The target is a CATRA-Associated Small Protein domain-containing protein from Cryptosporangium, possibly a single domain of it. Its binding site is mostly helical and mixes charged side chains with nonpolar patches.

Target sequence: MPGSESVSTLPAHLVDEFRHVLADLSGRWLLPSADWEAVESWVGRGEDALRTGDRDEFTQVVRELAFYGSGRAVDASRGSREGPPPRLRERTRRIIHTLRPPAHDEPR

Starting design, a 70-residue minibinder: SEEARFIAENAIRLLRFSLTEIEQGGPPLSRRFRENLRKRREYLVENGLTETVRAFDELVEEIAKAEAAQ

This is the structural model for those sequences.
Amino acid sequence: MPGSESVSTLPAHLVDEFRHVLADLSGRWLLPSADWEAVESWVGRGEDALRTGDRDEFTQVVRELAFYGSGRAVDASRGSREGPPPRLRERTRRIIHTLRPPAHDEPR
Amino acid sequence: SEEARFIAENAIRLLRFSLTEIEQGGPPLSRRFRENLRKRREYLVENGLTETVRAFDELVEEIAKAEAAQ
């Protein structure tokens, strides 16, 4: 079994965009409850793709998540919109933390 | 509208991300993704975001070129 400290082998720009989208969803997205269920499913698929190094799946995840943020949840439906459920908010915070680059060592 | 500007900025960011990924050997855009882009373009046109539509179209064209080069 690979070590429990395995790091993603995916390109840095992909990982950076995933982190950006997760930060956006936590702070800026207002969606109907059903959309949050779909978002949570996509987030889980993203974590799985990171773990397995599946670049095509990960790219699809980032593209699909970004539609929720750059596409409207408000189409013909006017259902109430809310921020992410607490469990999803916590999950995304953990993922973002895990994916932070070690760049803070390089500036003065 | 503030919502329209937010949607516009995120659409452009998504296209730039997609272009970068395809240029680095990532997968081409799926048909479903292209349909969703079309809906976003319609929104931008409806909201009179002419400069954003121009940038959107330029990025889509660059993506098509990058896909063809694969």
């Amino acid at each position: 079994m690979p070590g429990s400290e395995s790091v993603s082998t995916l390109p840095a720009h992909l990982v950076d965009e995933f982190r950006h989208v997760l930060a956006d969803l936590s702070g800026r997205w207002l969606l109907p409850s059903a959309d949050w269920e779909a978002v949570e499913s996509w987030v889980g698929r993203g974590e799985d793709a990171l773990r397995t190094g599946d670049r095509d799946e990960f790219t699809q995840v980032v593209r699909e998540l970004a539609f929720y943020g750059s596409g409207r949840a408000v189409d013909a439906s006017r259902g109430s919109r809310e921020g992410p459920p607490p469990r999803l908010r916590e999950r995304t915070r953990r993922i973002i933390h895990t994916l932070r680059p070690p760049a803070h060592d390089e500036p003065r | 509208s503030e919502e329209a500007r937010f949607i516009a900025e995120n659409a452009i960011r998504l296209l730039r991300f997609s272009l970068t990924e395809i240029e680095q050997g990532g997968p081409p855009l799926s048909r479903r993704f292209r349909e969703n882009l079309r809906k976003r373009r319609e929104y931008l046109v409806e909201n009179g975001l002419t400069e954003t539509v121009r940038a959107f179209d330029e990025l889509v064209e660059e993506i098509a070129k990058a896909e063809a080069a694969q």

The site spans two stretches of the target, one including H13, E17, H20 and R28, and the other running from R55 to G71. The binder meets it with its first two helices and the loop between them. All structures and effects on binding described here are computed, not measured. Each mutant is made from, and compared with, the working design, which is the best one up to that point.

## Mutant 1: R13H

Binder R13 forms a salt bridge with target E17, and both hydrogen-bonds to and rests against target H20. One would expect the R13H variant to bind more weakly than the starting design, which is retained. The histidine lies against E17 and hydrogen-bonds to it, but loses the salt bridge and H20. Shorter and mostly uncharged, it probably cannot do both of arginine's jobs.

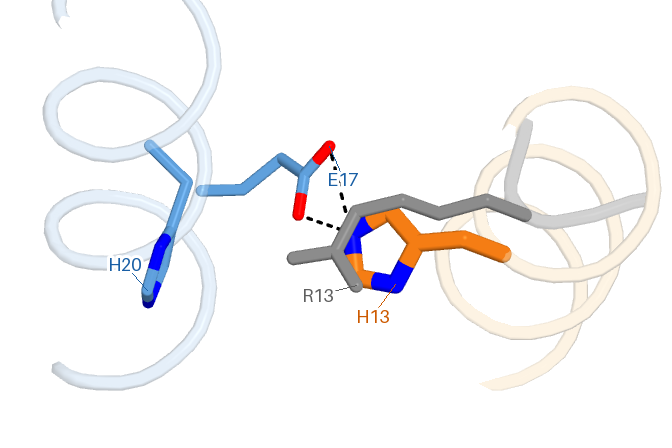
Close-up of R13H with target E17 and H20, showing the old side chain in gray, the new one in orange and target residues in blue. Here and below, any dashes link polar atoms that lie close in one sampled model; the text goes by what most predictions agree on, which may be fewer bonds.

## Mutant 2: S18N

Binder S18, in the first helix, only grazes target R63. With S18N, predicted binding improves, and the replacement enters the working design. Asparagine hydrogen-bonds to R63, probably because its amide reaches farther than the serine hydroxyl. The gain comes even though binder P27 loses contact with target D56 and binder R40 loses its bond to the backbone of target F67.

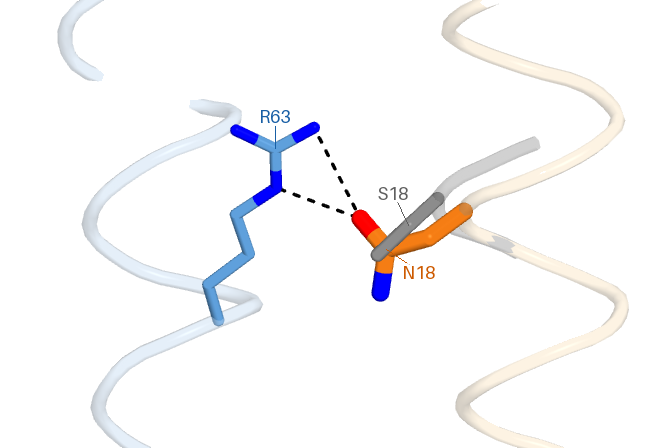
Close-up of S18N with target R63.

## Mutant 3: F33S/V53A

Binder F33, in the second helix, lies against target R63 and F67, while V53, in the third, makes no lasting contact with the target. The prediction places F33S/V53A below the working design, and the pair is dropped. Serine scarcely reaches R63 and loses F67, and alanine stays clear of the target. Removing the ring is the likelier cause, although V53A could affect the binder's own fold.

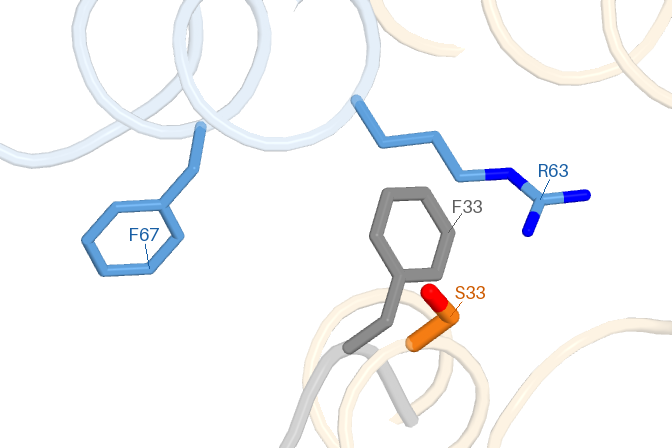
Close-up of F33S with target R63 and F67.

## Mutant 4: R32F/N36Q

In the binder's second helix, R32 forms a salt bridge with target E64, and N36 rests on target F67. The R32F/N36Q variant is expected to bind less tightly and is set aside. Glutamine keeps the F67 contact, but phenylalanine finds no stable partner. Binder I7 now touches target V74, and binder R40 regains its bond to the F67 backbone. The lost salt bridge may outweigh these gains, though neither replacement is tested alone.

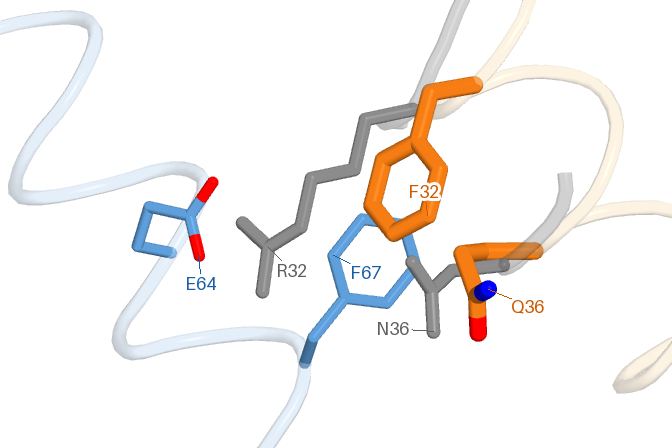
Close-up of R32F/N36Q with target E64 and F67.

## Mutant 5: N10Q/R32L

Binder N10 sits against target S70 and hydrogen-bonds to it, while binder R32 pairs with target E64. With N10Q/R32L, predicted binding weakens sharply, so neither replacement is kept. Glutamine still touches S70 but bonds to target D24 instead, and leucine loses E64. Binder L14 leaves target A66, while binder I7 and Q24 pick up contacts with target V74 and R55, respectively. The missing charge at position 32 is again a suspect, but the longer side chain at position 10 may contribute.

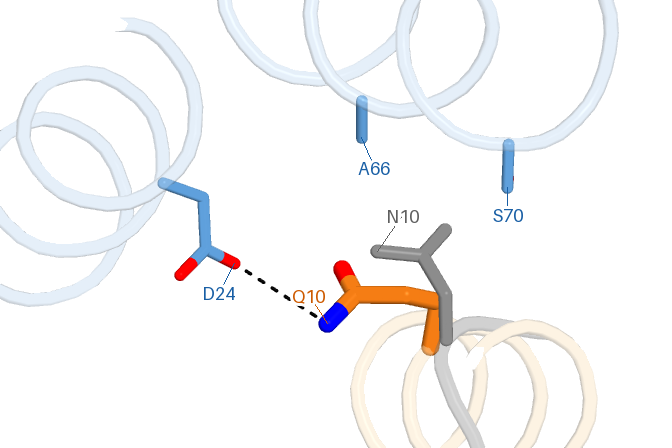
Close-up of N10Q with target D24, A66 and S70.

## Mutant 6: F33L

This replacement changes only binder F33, whose ring contacts target R63 and F67. F33L is computed to fall below the working design, so phenylalanine stays. Leucine touches R63 but not F67. Nonpolar character alone seems insufficient here, and a broad, flat ring probably fits the arginine and its aromatic neighbor better.

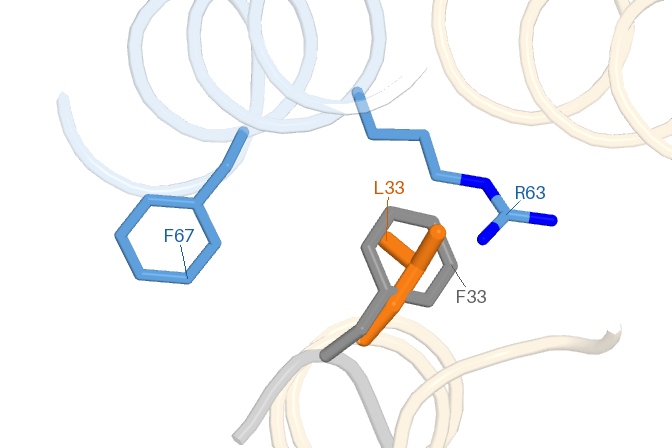
Close-up of F33L with target R63 and F67.

## Mutant 7: R13W

Tryptophan takes the place of binder R13, the partner of target E17 and H20. One would expect the R13W variant to bind far more weakly, and it is discarded. No reliable bound arrangement emerges, so its contacts cannot be read. A bulky, neutral ring plausibly suits this polar spot poorly, since it cannot form a salt bridge with E17.

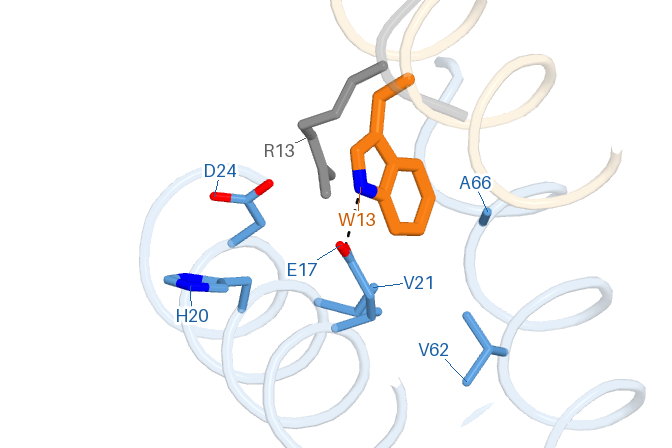
Close-up of R13W with target E17, H20, V21, D24, V62 and A66.

## Mutant 8: R13Y

Here tyrosine replaces binder R13, which links target E17 and H20. With R13Y, predicted binding drops steeply, and arginine is retained. The placement of the binder is again too uncertain to interpret. Together, the histidine, tryptophan and tyrosine results suggest that a ring, even one able to hydrogen-bond, is no substitute for a long, flexible, positive side chain.

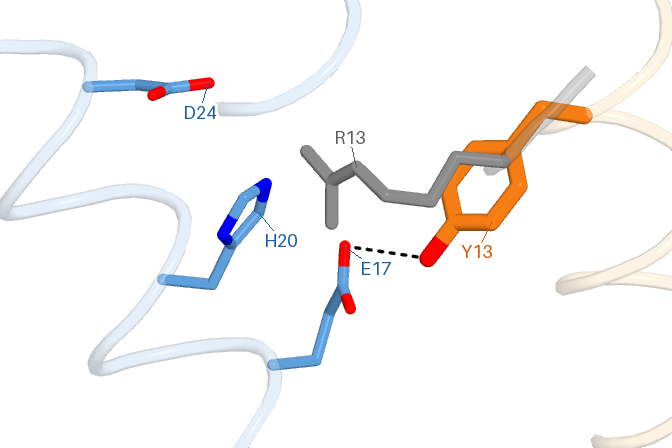
Close-up of R13Y with target E17, H20 and D24.

## Mutant 9: F6Y/P28K

Binder F6, early in the first helix, leans on target R28, and binder P28, in the loop, makes a backbone hydrogen bond to target R63. The prediction puts F6Y/P28K above the working design, and both replacements are carried forward. Tyrosine keeps R28 and also touches and hydrogen-bonds to target D24. Lysine preserves the backbone bond, and binder P27 regains target D56. The added hydroxyl is a plausible source of the gain, but its effect cannot be separated from that of the altered loop.

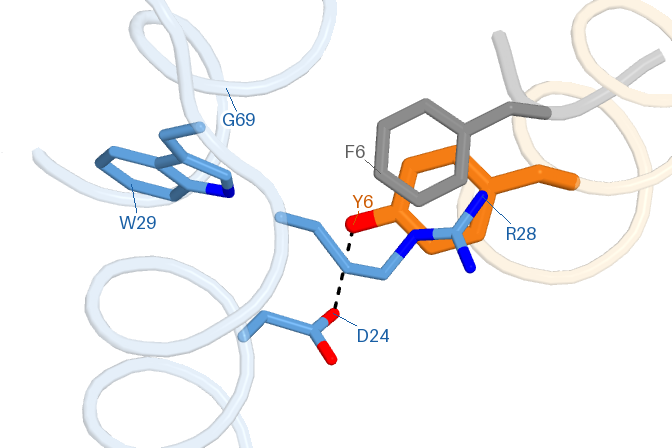
Close-up of F6Y with target D24, R28, W29 and G69.

## Mutant 10: P27Q

Binder P27, in the loop, rests on target D56 and T59 and makes a backbone hydrogen bond to target R63. The P27Q variant is expected to bind more tightly and becomes the working design. Glutamine gives up T59, keeps the D56 and R63 contacts, and adds a hydrogen bond to the D56 backbone. Its ability to donate such a bond, which proline lacks, may help, as may a less constrained loop.

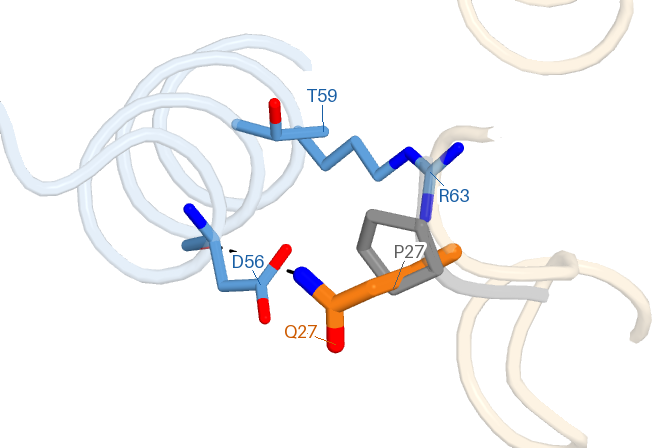
Close-up of P27Q with target D56, T59 and R63.

## Mutant 11: F17L

Binder F17, in the first helix, nestles among target H13, L14, E17 and V62. With F17L, predicted binding holds about steady, and the working design is unchanged. Leucine keeps these contacts except V62, and binder E21 no longer rests on target T59. A smaller nonpolar side chain apparently covers enough of this patch.

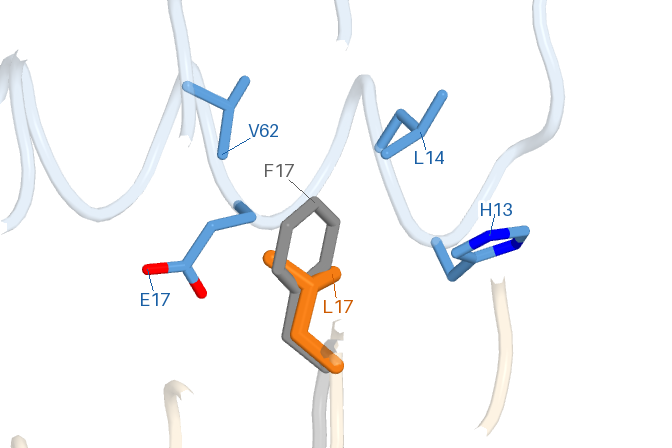
Close-up of F17L with target H13, L14, E17 and V62.

## Mutant 12: R32K

Binder R32 supplies the salt bridge to target E64. R32K is computed to be roughly level with the working design, which keeps arginine. Lysine forms the same bridge. Alongside the poorer mutants carrying phenylalanine or leucine here, this suggests that positive charge matters more than the exact side chain.

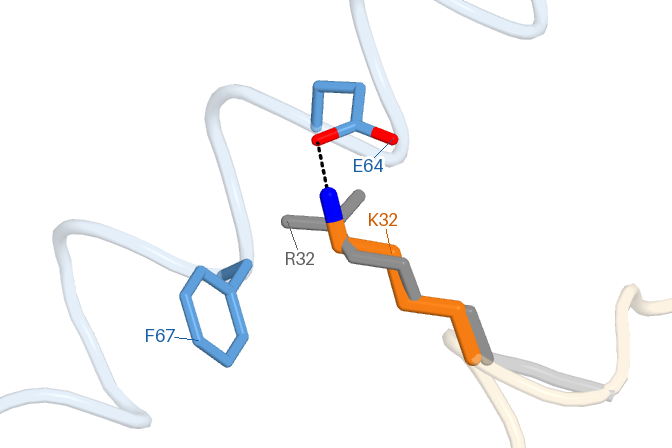
Close-up of R32K with target E64 and F67.

## Mutant 13: N10E/Q24H

In the working design, binder N10 only brushes target H20, D24 and S70, and binder Q24 is similarly loose against target P11, H13 and R55. One would expect the N10E/Q24H variant to bind about as tightly, and it is not adopted. Glutamate touches H20 and S70 and hydrogen-bonds to H20, but sits near the like charge of D24. Histidine makes a backbone hydrogen bond to R55. Binder N36 gains a bond to the target G71 backbone, while binder Q27 loses its bond to the D56 backbone. Gains and costs may cancel.

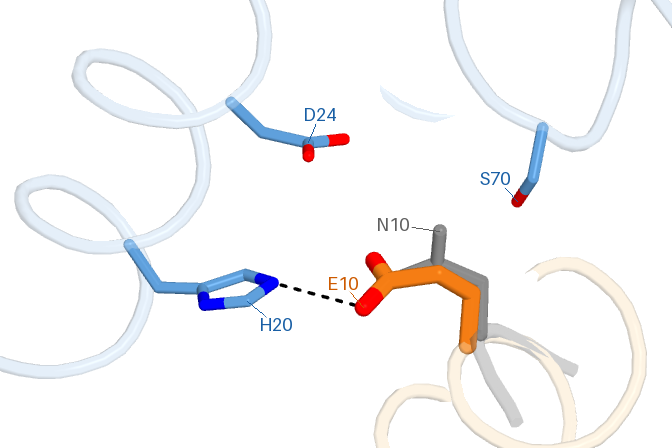
Close-up of N10E with target H20, D24 and S70.

## Mutant 14: F33L

F33L is now made in the design carrying F6Y/P27Q/P28K as well as S18N, where binder F33 still contacts target R63 and F67. Predicted binding weakens with this replacement, and phenylalanine stays. This time leucine reaches both residues, but binder E21 loses target L14 and binder Q27 loses target D56. Touching F67 therefore seems insufficient, and the ring may also help seat the rest of the interface.

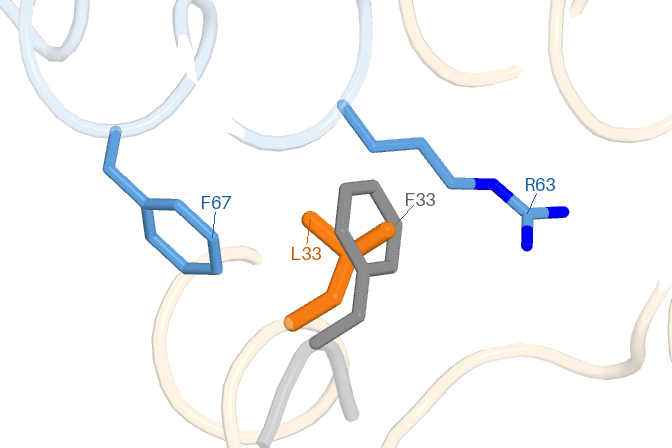
Close-up of F33L with target R63 and F67.

## Mutant 15: E46L

Binder E46, in the second helix, has no persistent contact with the target. The prediction places E46L about level with the working design, and it is not taken up. Leucine does not engage the target either, which probably explains why removing the charge matters little.

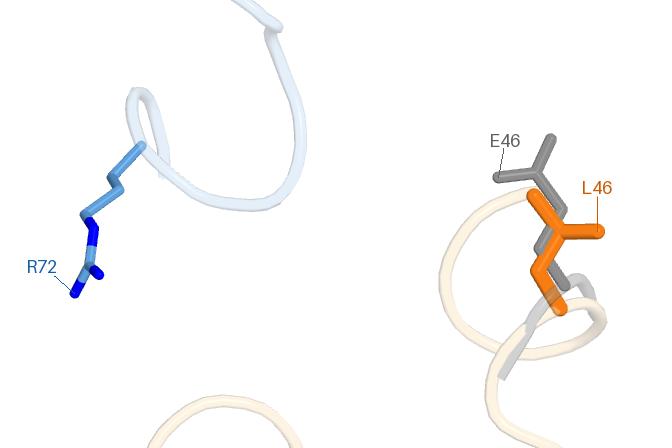
Close-up of E46L with target R72.

## Mutant 16: I7K

Binder I7, in the first helix, lightly touches target S70 and G71. The I7K variant is expected to bind about as tightly, so isoleucine remains. Lysine settles against G71 without forming a salt bridge, and binder R13 gains closer contact with target E17. Binder Q27 again loses its bond to the target D56 backbone at no evident net cost, so that bond may not fully explain the benefit of P27Q.

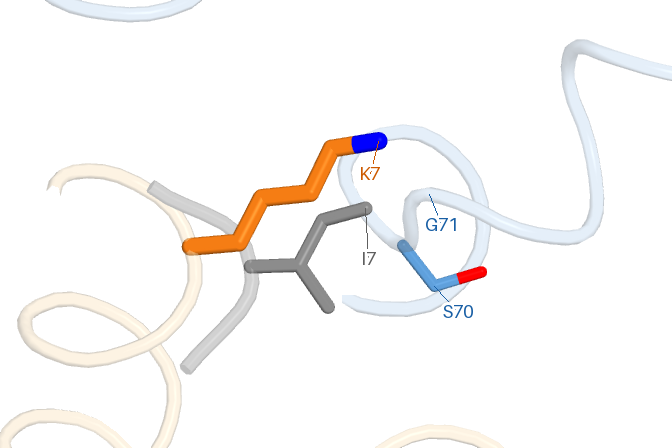
Close-up of I7K with target S70 and G71.

## What the predictions favor

The best design overall is mutant 10, carrying F6Y/S18N/P27Q/P28K. Its interface is modelled with confidence, and its predicted binding is far better than that of the starting design.

Final sequence: SEEARYIAENAIRLLRFNLTEIEQGGQKLSRRFRENLRKRREYLVENGLTETVRAFDELVEEIAKAEAAQ

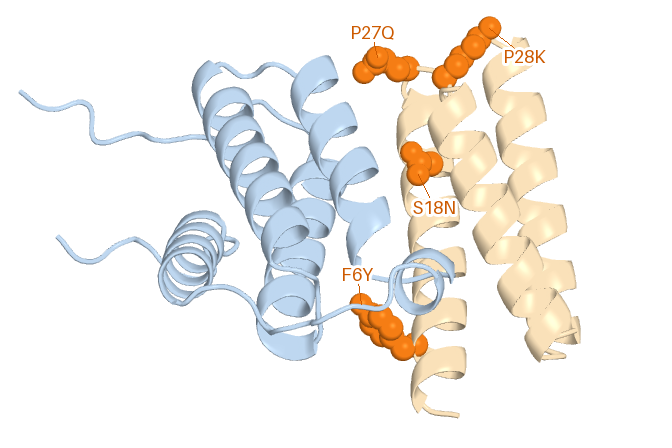
The final complex, with the target in pale blue, the binder in pale orange and the side chains that differ from the start as orange spheres.

The predictions favor arginine at binder position 13, spanning target E17 and H20, and phenylalanine at 33, against target R63 and F67. Target R63 also engages binder N18 and the backbone at loop positions 27 and 28, with glutamine preferred to proline at 27. Tyrosine at binder position 6, favored together with lysine at 28, rests on target R28 and hydrogen-bonds to target D24 and W29. Binder position 32 accepts either arginine or lysine opposite target E64, and position 17 accepts phenylalanine or leucine near target L14.

Other binder contacts are present but not tested individually: L14 with target A66, T20 with target H13, E21 with target H13, L14, R55 and T59, N36 with target F67, and R40 with target A66 and S70. The replacements to avoid, as predicted, are rings at binder position 13, smaller side chains at 33 and, less certainly, uncharged residues at 32.